The target was a bacterial phosphotyrosine protein phosphatase I domain-containing protein.

Target sequence: MTNLLFICSRNQWRSPTAEMIWRRRPGFAARSAGTSPNARKPVSPADIRWADVILVMERKHQQRLLAQFARLLEHKRLHVLDIPDDYHYMDPELVLILEAAVAPHLAQEP

Starting nanobody, numbered sequentially along the chain: AVQLQASGGGFVQPGGSLRLSCAASGFTSDPEASGWFRQAPGKEREFVSAITGTNGRTYYADSVKGRFTISRDNSKNTVYLQMNSLRAEDTATYYCAAVYKNPRTGKLKIYWGQGTQVTVSS

Computed backbone of the complex, before any changes:
Amino acid sequence: MTNLLFICSRNQWRSPTAEMIWRRRPGFAARSAGTSPNARKPVSPADIRWADVILVMERKHQQRLLAQFARLLEHKRLHVLDIPDDYHYMDPELVLILEAAVAPHLAQEP
Amino acid sequence: AVQLQASGGGFVQPGGSLRLSCAASGFTSDPEASGWFRQAPGKEREFVSAITGTNGRTYYADSVKGRFTISRDNSKNTVYLQMNSLRAEDTATYYCAAVYKNPRTGKLKIYWGQGTQVTVSS
Repeated sequence: MTNLLFICSRNQWRSPTAEMIWRRRPGFAARSAGTSPNARKPVSPADIRWADVILVMERKHQQRLLAQFARLLEHKRLHVLDIPDDYHYMDPELVLILEAAVAPHLAQEP
Repeated sequence: AVQLQASGGGFVQPGGSLRLSCAASGFTSDPEASGWFRQAPGKEREFVSAITGTNGRTYYADSVKGRFTISRDNSKNTVYLQMNSLRAEDTATYYCAAVYKNPRTGKLKIYWGQGTQVTVSS
């Protein structure tokens, strides 16, 4: 079981879409959260501890996580997907782009 | 010019089978991911299946799992969707898509093929 944590700013579209995709796949558990305190689900230390791999949509999300949770992230795999805020929840294009962006990082699973 | 060409649609009775093909031309690299989507009249386009370019893992919508199989032949730059045990609700225009990475910028771009019609009716 590999625990995936998907992060964007508000946890409205990009990260919930990724969560929906991967939580239904055998061998994976998925959560999503946002870096904004006003996000639908603001990221928590518990989410970070739970995650085996953290996948953030943009570099700014990585920067925000490191600024707030540096110690918790010391031994965590964290990857930036470079997926812009151009998509709504479950947009068909977003689904395929997430498949393309995420897959290279999952091939490196312990 | 880059192009994805979907083919293999047709009319089939319930319980029948069809194999769709999506041939890529003009691209300089293998895709990061390829997939199939479908759209029935009056409905939104929905995800059907995907195959990743990196590790070849396959994914399916719940509605087609166990009946459809996506595969790829890299030597022919072609992705296939084998559709078995077809049902009336599988009737739709099927679209293939692929995501390619720009090697200089690392940015991903999605390309769409033209649709191919699948009609399942007795």

All structures and effects on binding described here were computed rather than measured, and are best read as plausible guesses.

## Variant 1: Y59R/V99A

In the starting binder, Y59 in CDR2 lay against target R25 and E99, and V99 in CDR3 against target L96, I97 and A100. The double mutant Y59R/V99A ranked worse than the start. It had no reliably modelled binding mode. Either mutation could have removed useful nonpolar contact, but their effects could not be separated.

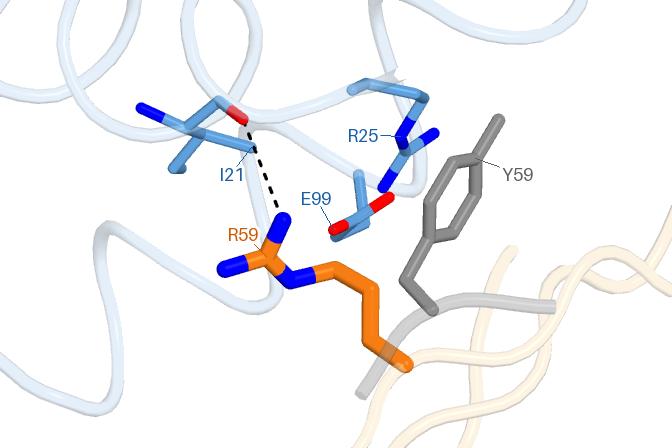
Y59R beside target I21, R25 and E99, with the old side chain gray, the new one orange and target residues blue. In every panel, a dashed line is a polar contact in that particular model; the description keeps to bonds found in a majority of the models.

## Variant 2: Y59K

Y59K changed only the tyrosine that met target R25 and E99. Predicted affinity decreased, and the binder's placement was uncertain. In this background, a flexible cation may have been a poor substitute for a ring lying against the target's arginine.

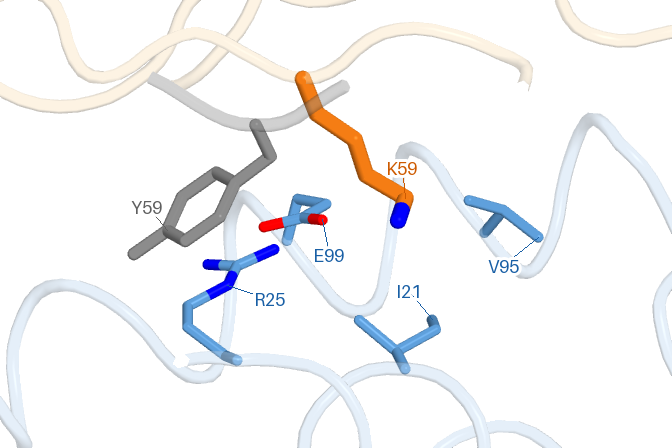
Y59K with target I21, R25, V95 and E99.

## Variant 3: Y59V/A97G

Y59V/A97G shortened the same tyrosine and removed the methyl group of binder A97, a CDR3 residue that grazed target L96. The ranking was essentially unchanged, and the start remained the current lead. The valine kept contact with target R25 but not E99, while the glycine still skimmed L96. An aromatic ring at position 59 thus seemed dispensable, at least in this pairing.

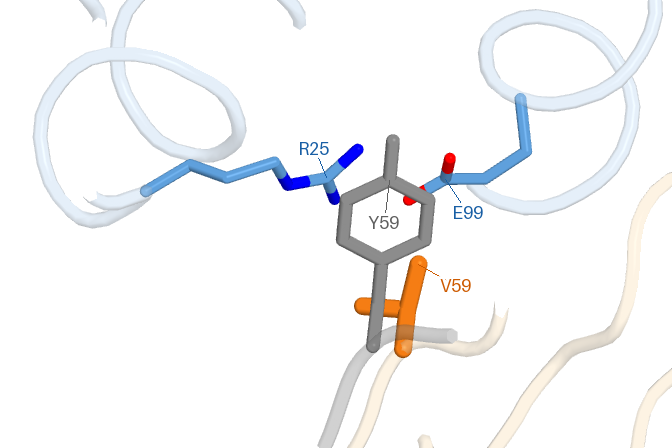
Y59V with target R25 and E99.

## Variant 4: A50F

A50F enlarged a CDR2 alanine that lightly touched target L96 and E99. The variant was expected to be a weaker binder. The ring rested on target E99, but the binder's framework residue F47 lost its contact with target V95, suggesting that the added bulk disturbed neighbouring packing.

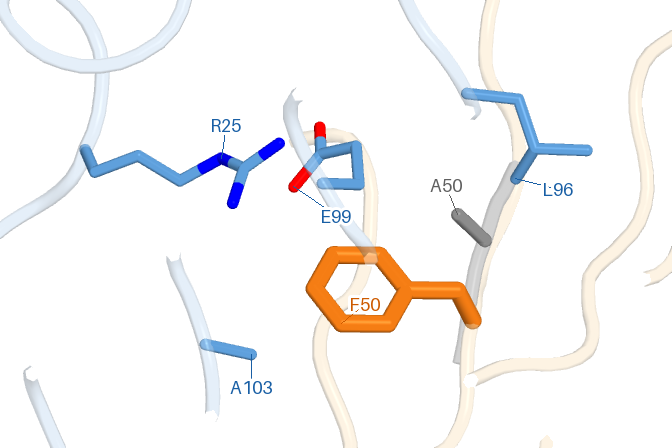
A50F among target R25, L96, E99 and A103.

## Variant 5: R57F

R57F replaced a CDR2 arginine that had no consistent partner on the target. Predicted affinity increased, and this variant became the current lead. The phenylalanine only brushed target R25, but binder A33 gained contact with target L96, and binder T52 with target E99. Removing a positive charge near R25 may have let the surfaces settle closer together.

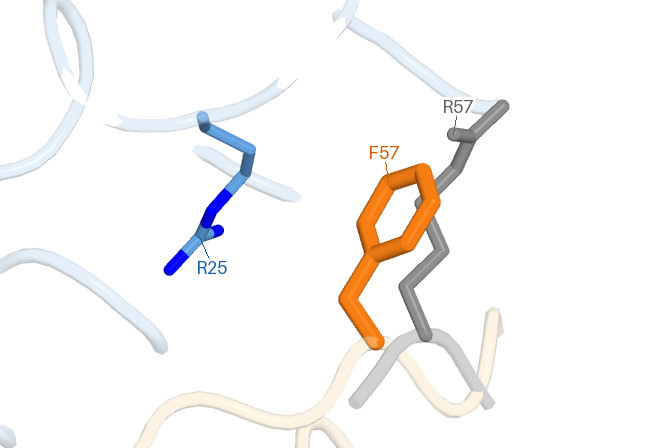
R57F beside target R25.

## Variant 6: N55D

Binder N55 in CDR2 made glancing contact with target A103 and A107, and N55D gave it a negative charge with little change in shape. The variant ranked far worse than the current lead. No dependable complex emerged. A carboxylate is costly to strip of water, and these alanines probably offered nothing in return.

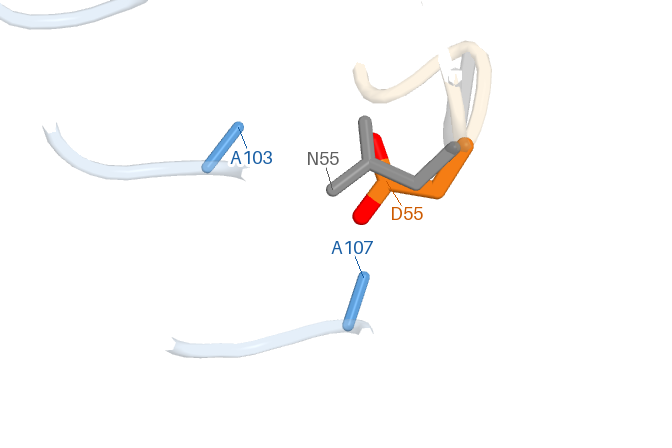
N55D laid onto the earlier design's pose, near target A103 and A107.

## Variant 7: V99A

V99A, now alone, trimmed the binder valine seated on target L96, I97 and A100. Predicted affinity decreased sharply. Although the new contacts could not be assigned, the result suggested that valine's branched side chain was needed to fill this hydrophobic patch.

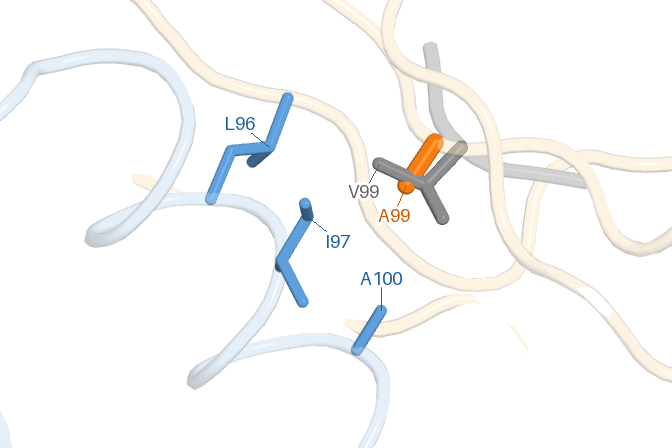
V99A with target L96, I97 and A100.

## Variant 8: Y59Q/V99E

Y59Q/V99E made that valine acidic and replaced binder Y59, which in the current lead only skirted target R24, R25, V95 and E99. This was expected to be a much weaker binder. Its bound geometry was unresolved. A charge against the hydrophobic patch was the likely problem, though the glutamine may have contributed.

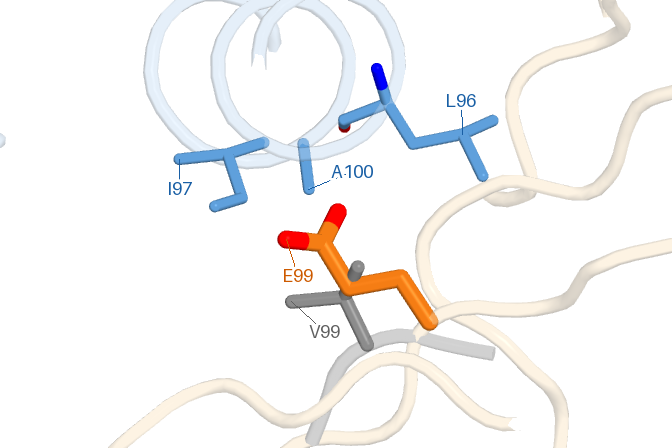
V99E with target L96, I97 and A100.

## Variant 9: A97S

A97S added a hydroxyl to the CDR3 alanine at the edge of target L96. It ranked far worse, with no trustworthy placement on the target. So slight an original contact did not explain the loss; the polar group may have disturbed the binder's own packing at the base of the loop.

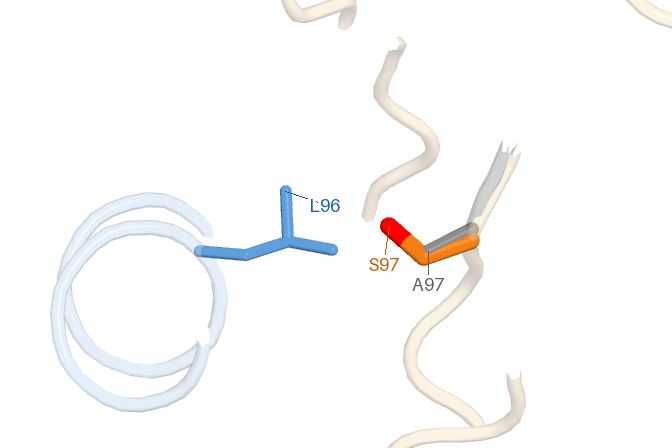
A97S beside target L96.

## Variant 10: T54V/Y59R

T54V/Y59R altered CDR2 at T54, which lacked a stable target contact, and at Y59, loosely adjacent to target R24, R25, V95 and E99. The pair ranked better, and both mutations joined R57F in the current lead. The valine now rested on target P104 and the arginine on target I21. Exchanging a hydroxyl for a methyl plausibly suited the nonpolar proline ring, while arginine's hydrocarbon stem could lie along isoleucine. Neither mutation was tested alone.

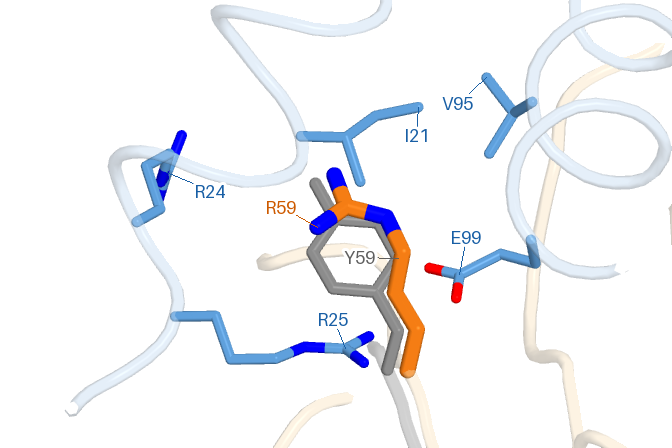
Y59R among target I21, R24, R25, V95 and E99.

## Variant 11: E32D

E32D shortened a CDR1 glutamate lying against target A100. Predicted affinity stayed about level, and the mutation was not kept. Aspartate preserved the contact, which apparently did not require the longer chain.

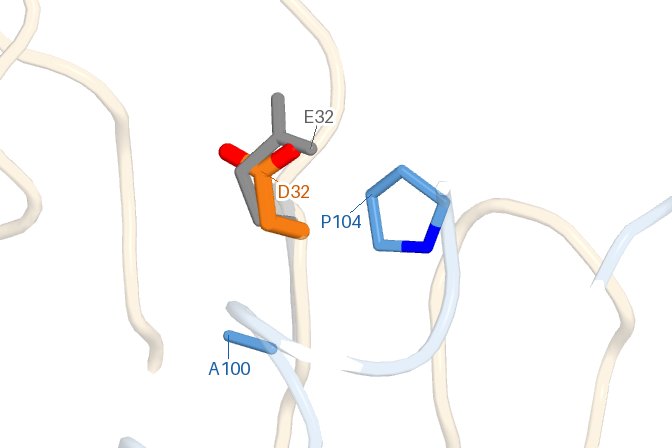
E32D with target A100 and P104.

## Variant 12: K107R

K107R exchanged one cation for another at a CDR3 position with no persistent target contact. The variant ranked about the same, leaving the current lead in place. The arginine just reached target P84, probably too marginally to matter.

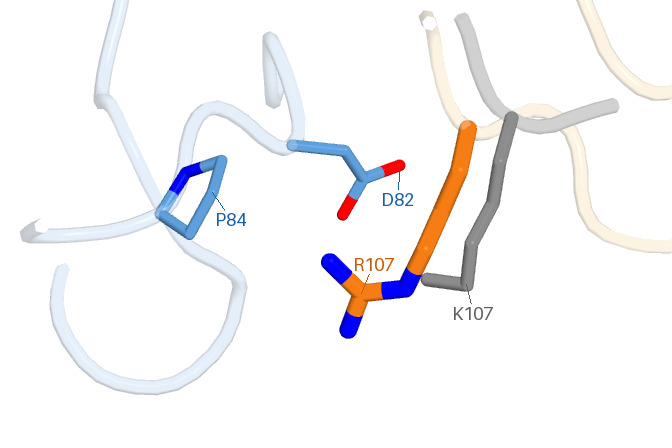
K107R near target D82 and P84.

## Variant 13: T52E/R59Y

T52E/R59Y changed the CDR2 threonine that sat on target E99 and A103, and restored tyrosine in place of the arginine on target I21. A large decrease in predicted affinity followed. The glutamate retained target A103 but lost E99, and the tyrosine met target V95 instead of I21. Repulsion between binder E52 and target E99 was a plausible cause, although the reversion could have shared the blame.

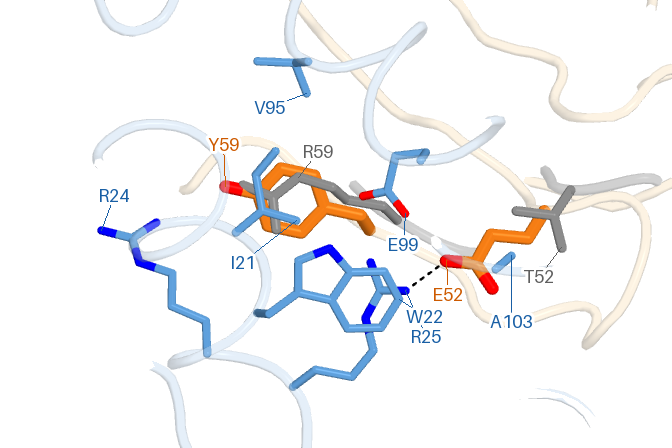
T52E/R59Y with target I21, W22, R24, R25, V95, E99 and A103.

## Variant 14: A97L

A97L placed a larger hydrophobic group where the binder's alanine grazed target L96. The result was expected to be a far weaker binder, and the complex could not be modelled with confidence. Since serine also fared badly, whereas glycine had been tolerated alongside Y59V, the position probably had little room for anything beyond a methyl group.

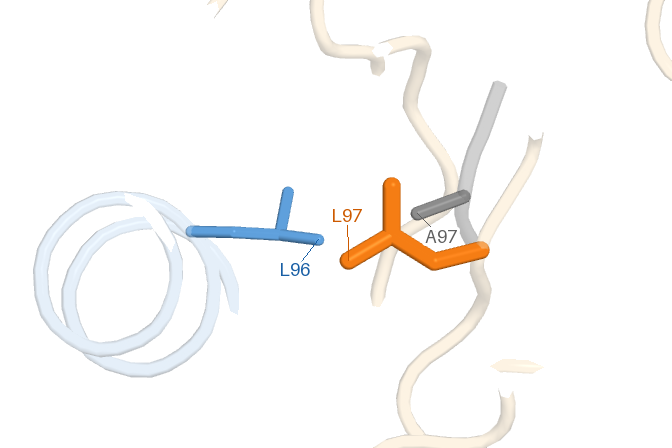
A97L beside target L96.

## Variant 15: N55F/R59K

N55F/R59K replaced the CDR2 asparagine bordering target A103 and A107 and the arginine against target I21. Predicted affinity increased, and both mutations passed into the current lead. Binder F55 lay on target L106 and A107, and K59 on target I21 and V95. Elsewhere, binder F57 gained contact with target W22 and F28, and binder A33 with target E99.

A nonpolar surface facing position 55 would account for both this result and the poor showing of aspartate there. Lysine at 59 had ranked worse than tyrosine in the starting design, so its value may have depended on its neighbours. The gain could be credited only to the pair.

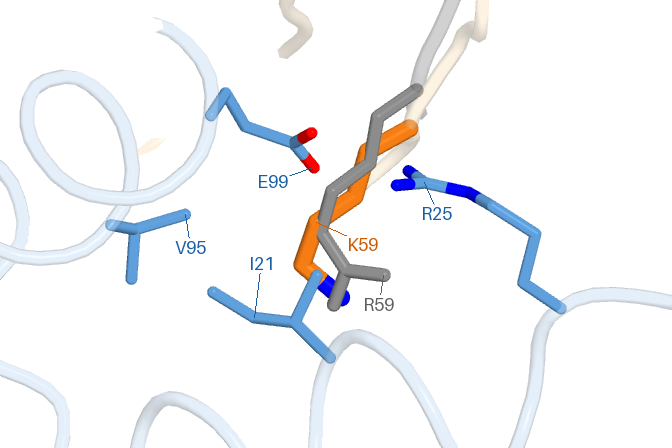
R59K with target I21, R25, V95 and E99.

## Variant 16: S34T

S34T added a methyl group to a CDR1 serine in faint contact with target L96. It ranked worse than the current lead. Threonine engaged that leucine no better, and the adjacent binder A33 lost its contact with target E99, perhaps because the branched side chain shifted the local backbone.

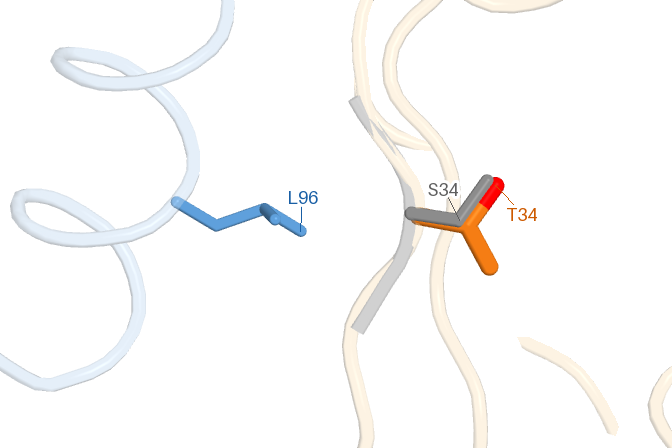
S34T beside target L96.

## Variant 17: V54I

V54I lengthened the CDR2 valine resting on target P104. Predicted affinity decreased. Isoleucine held no steady contact with the target, as had been true of threonine, which suggested that the site favored both valine's size and its nonpolar character.

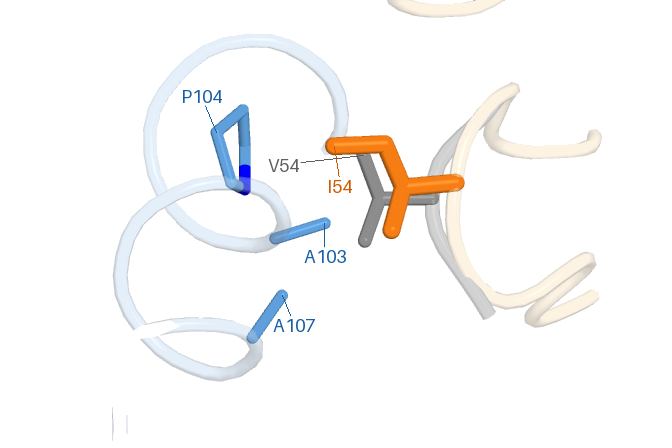
V54I with target A103, P104 and A107.

## The resulting design

The best design overall was variant 15, carrying T54V/N55F/R57F/Y59K, all in CDR2. It ranked far better than the start, and its interface was predicted with confidence.

Final sequence: AVQLQASGGGFVQPGGSLRLSCAASGFTSDPEASGWFRQAPGKEREFVSAITGVFGFTKYADSVKGRFTISRDNSKNTVYLQMNSLRAEDTATYYCAAVYKNPRTGKLKIYWGQGTQVTVSS

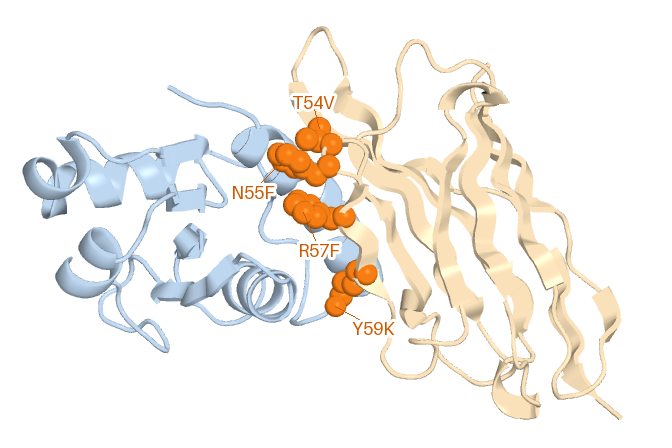
The whole final complex, with the target pale blue, the binder pale orange and side chains that differ from the start as orange spheres.

## What the predictions favored

The predictions favored largely nonpolar coverage of the target's helical surface from P92 to A107. Binder F37 and F47 together covered target P92, V95 and L96, while binder V99, L108, I110 and W112 covered target E93, L96, A100 and A101. Polar links completed the final model, though none was probed by mutation: salt bridges from binder R45 to target E93 and from binder D62 to target R24, and a backbone hydrogen bond from binder T58 to target R25.

In CDR2, the preferred combination placed valine at 54 against target P104, phenylalanine at 55 against target L106 and A107, and phenylalanine at 57 against target W22, R25, F28 and A103. Position 59 depended on context, with lysine finally lying along target I21 and V95.

The predictions argued against shrinking binder V99, or enlarging binder S34, A50, V54 or A97. They also disfavored an acidic residue at binder position 55 and, on the less certain evidence of paired mutations, at 52 and 99.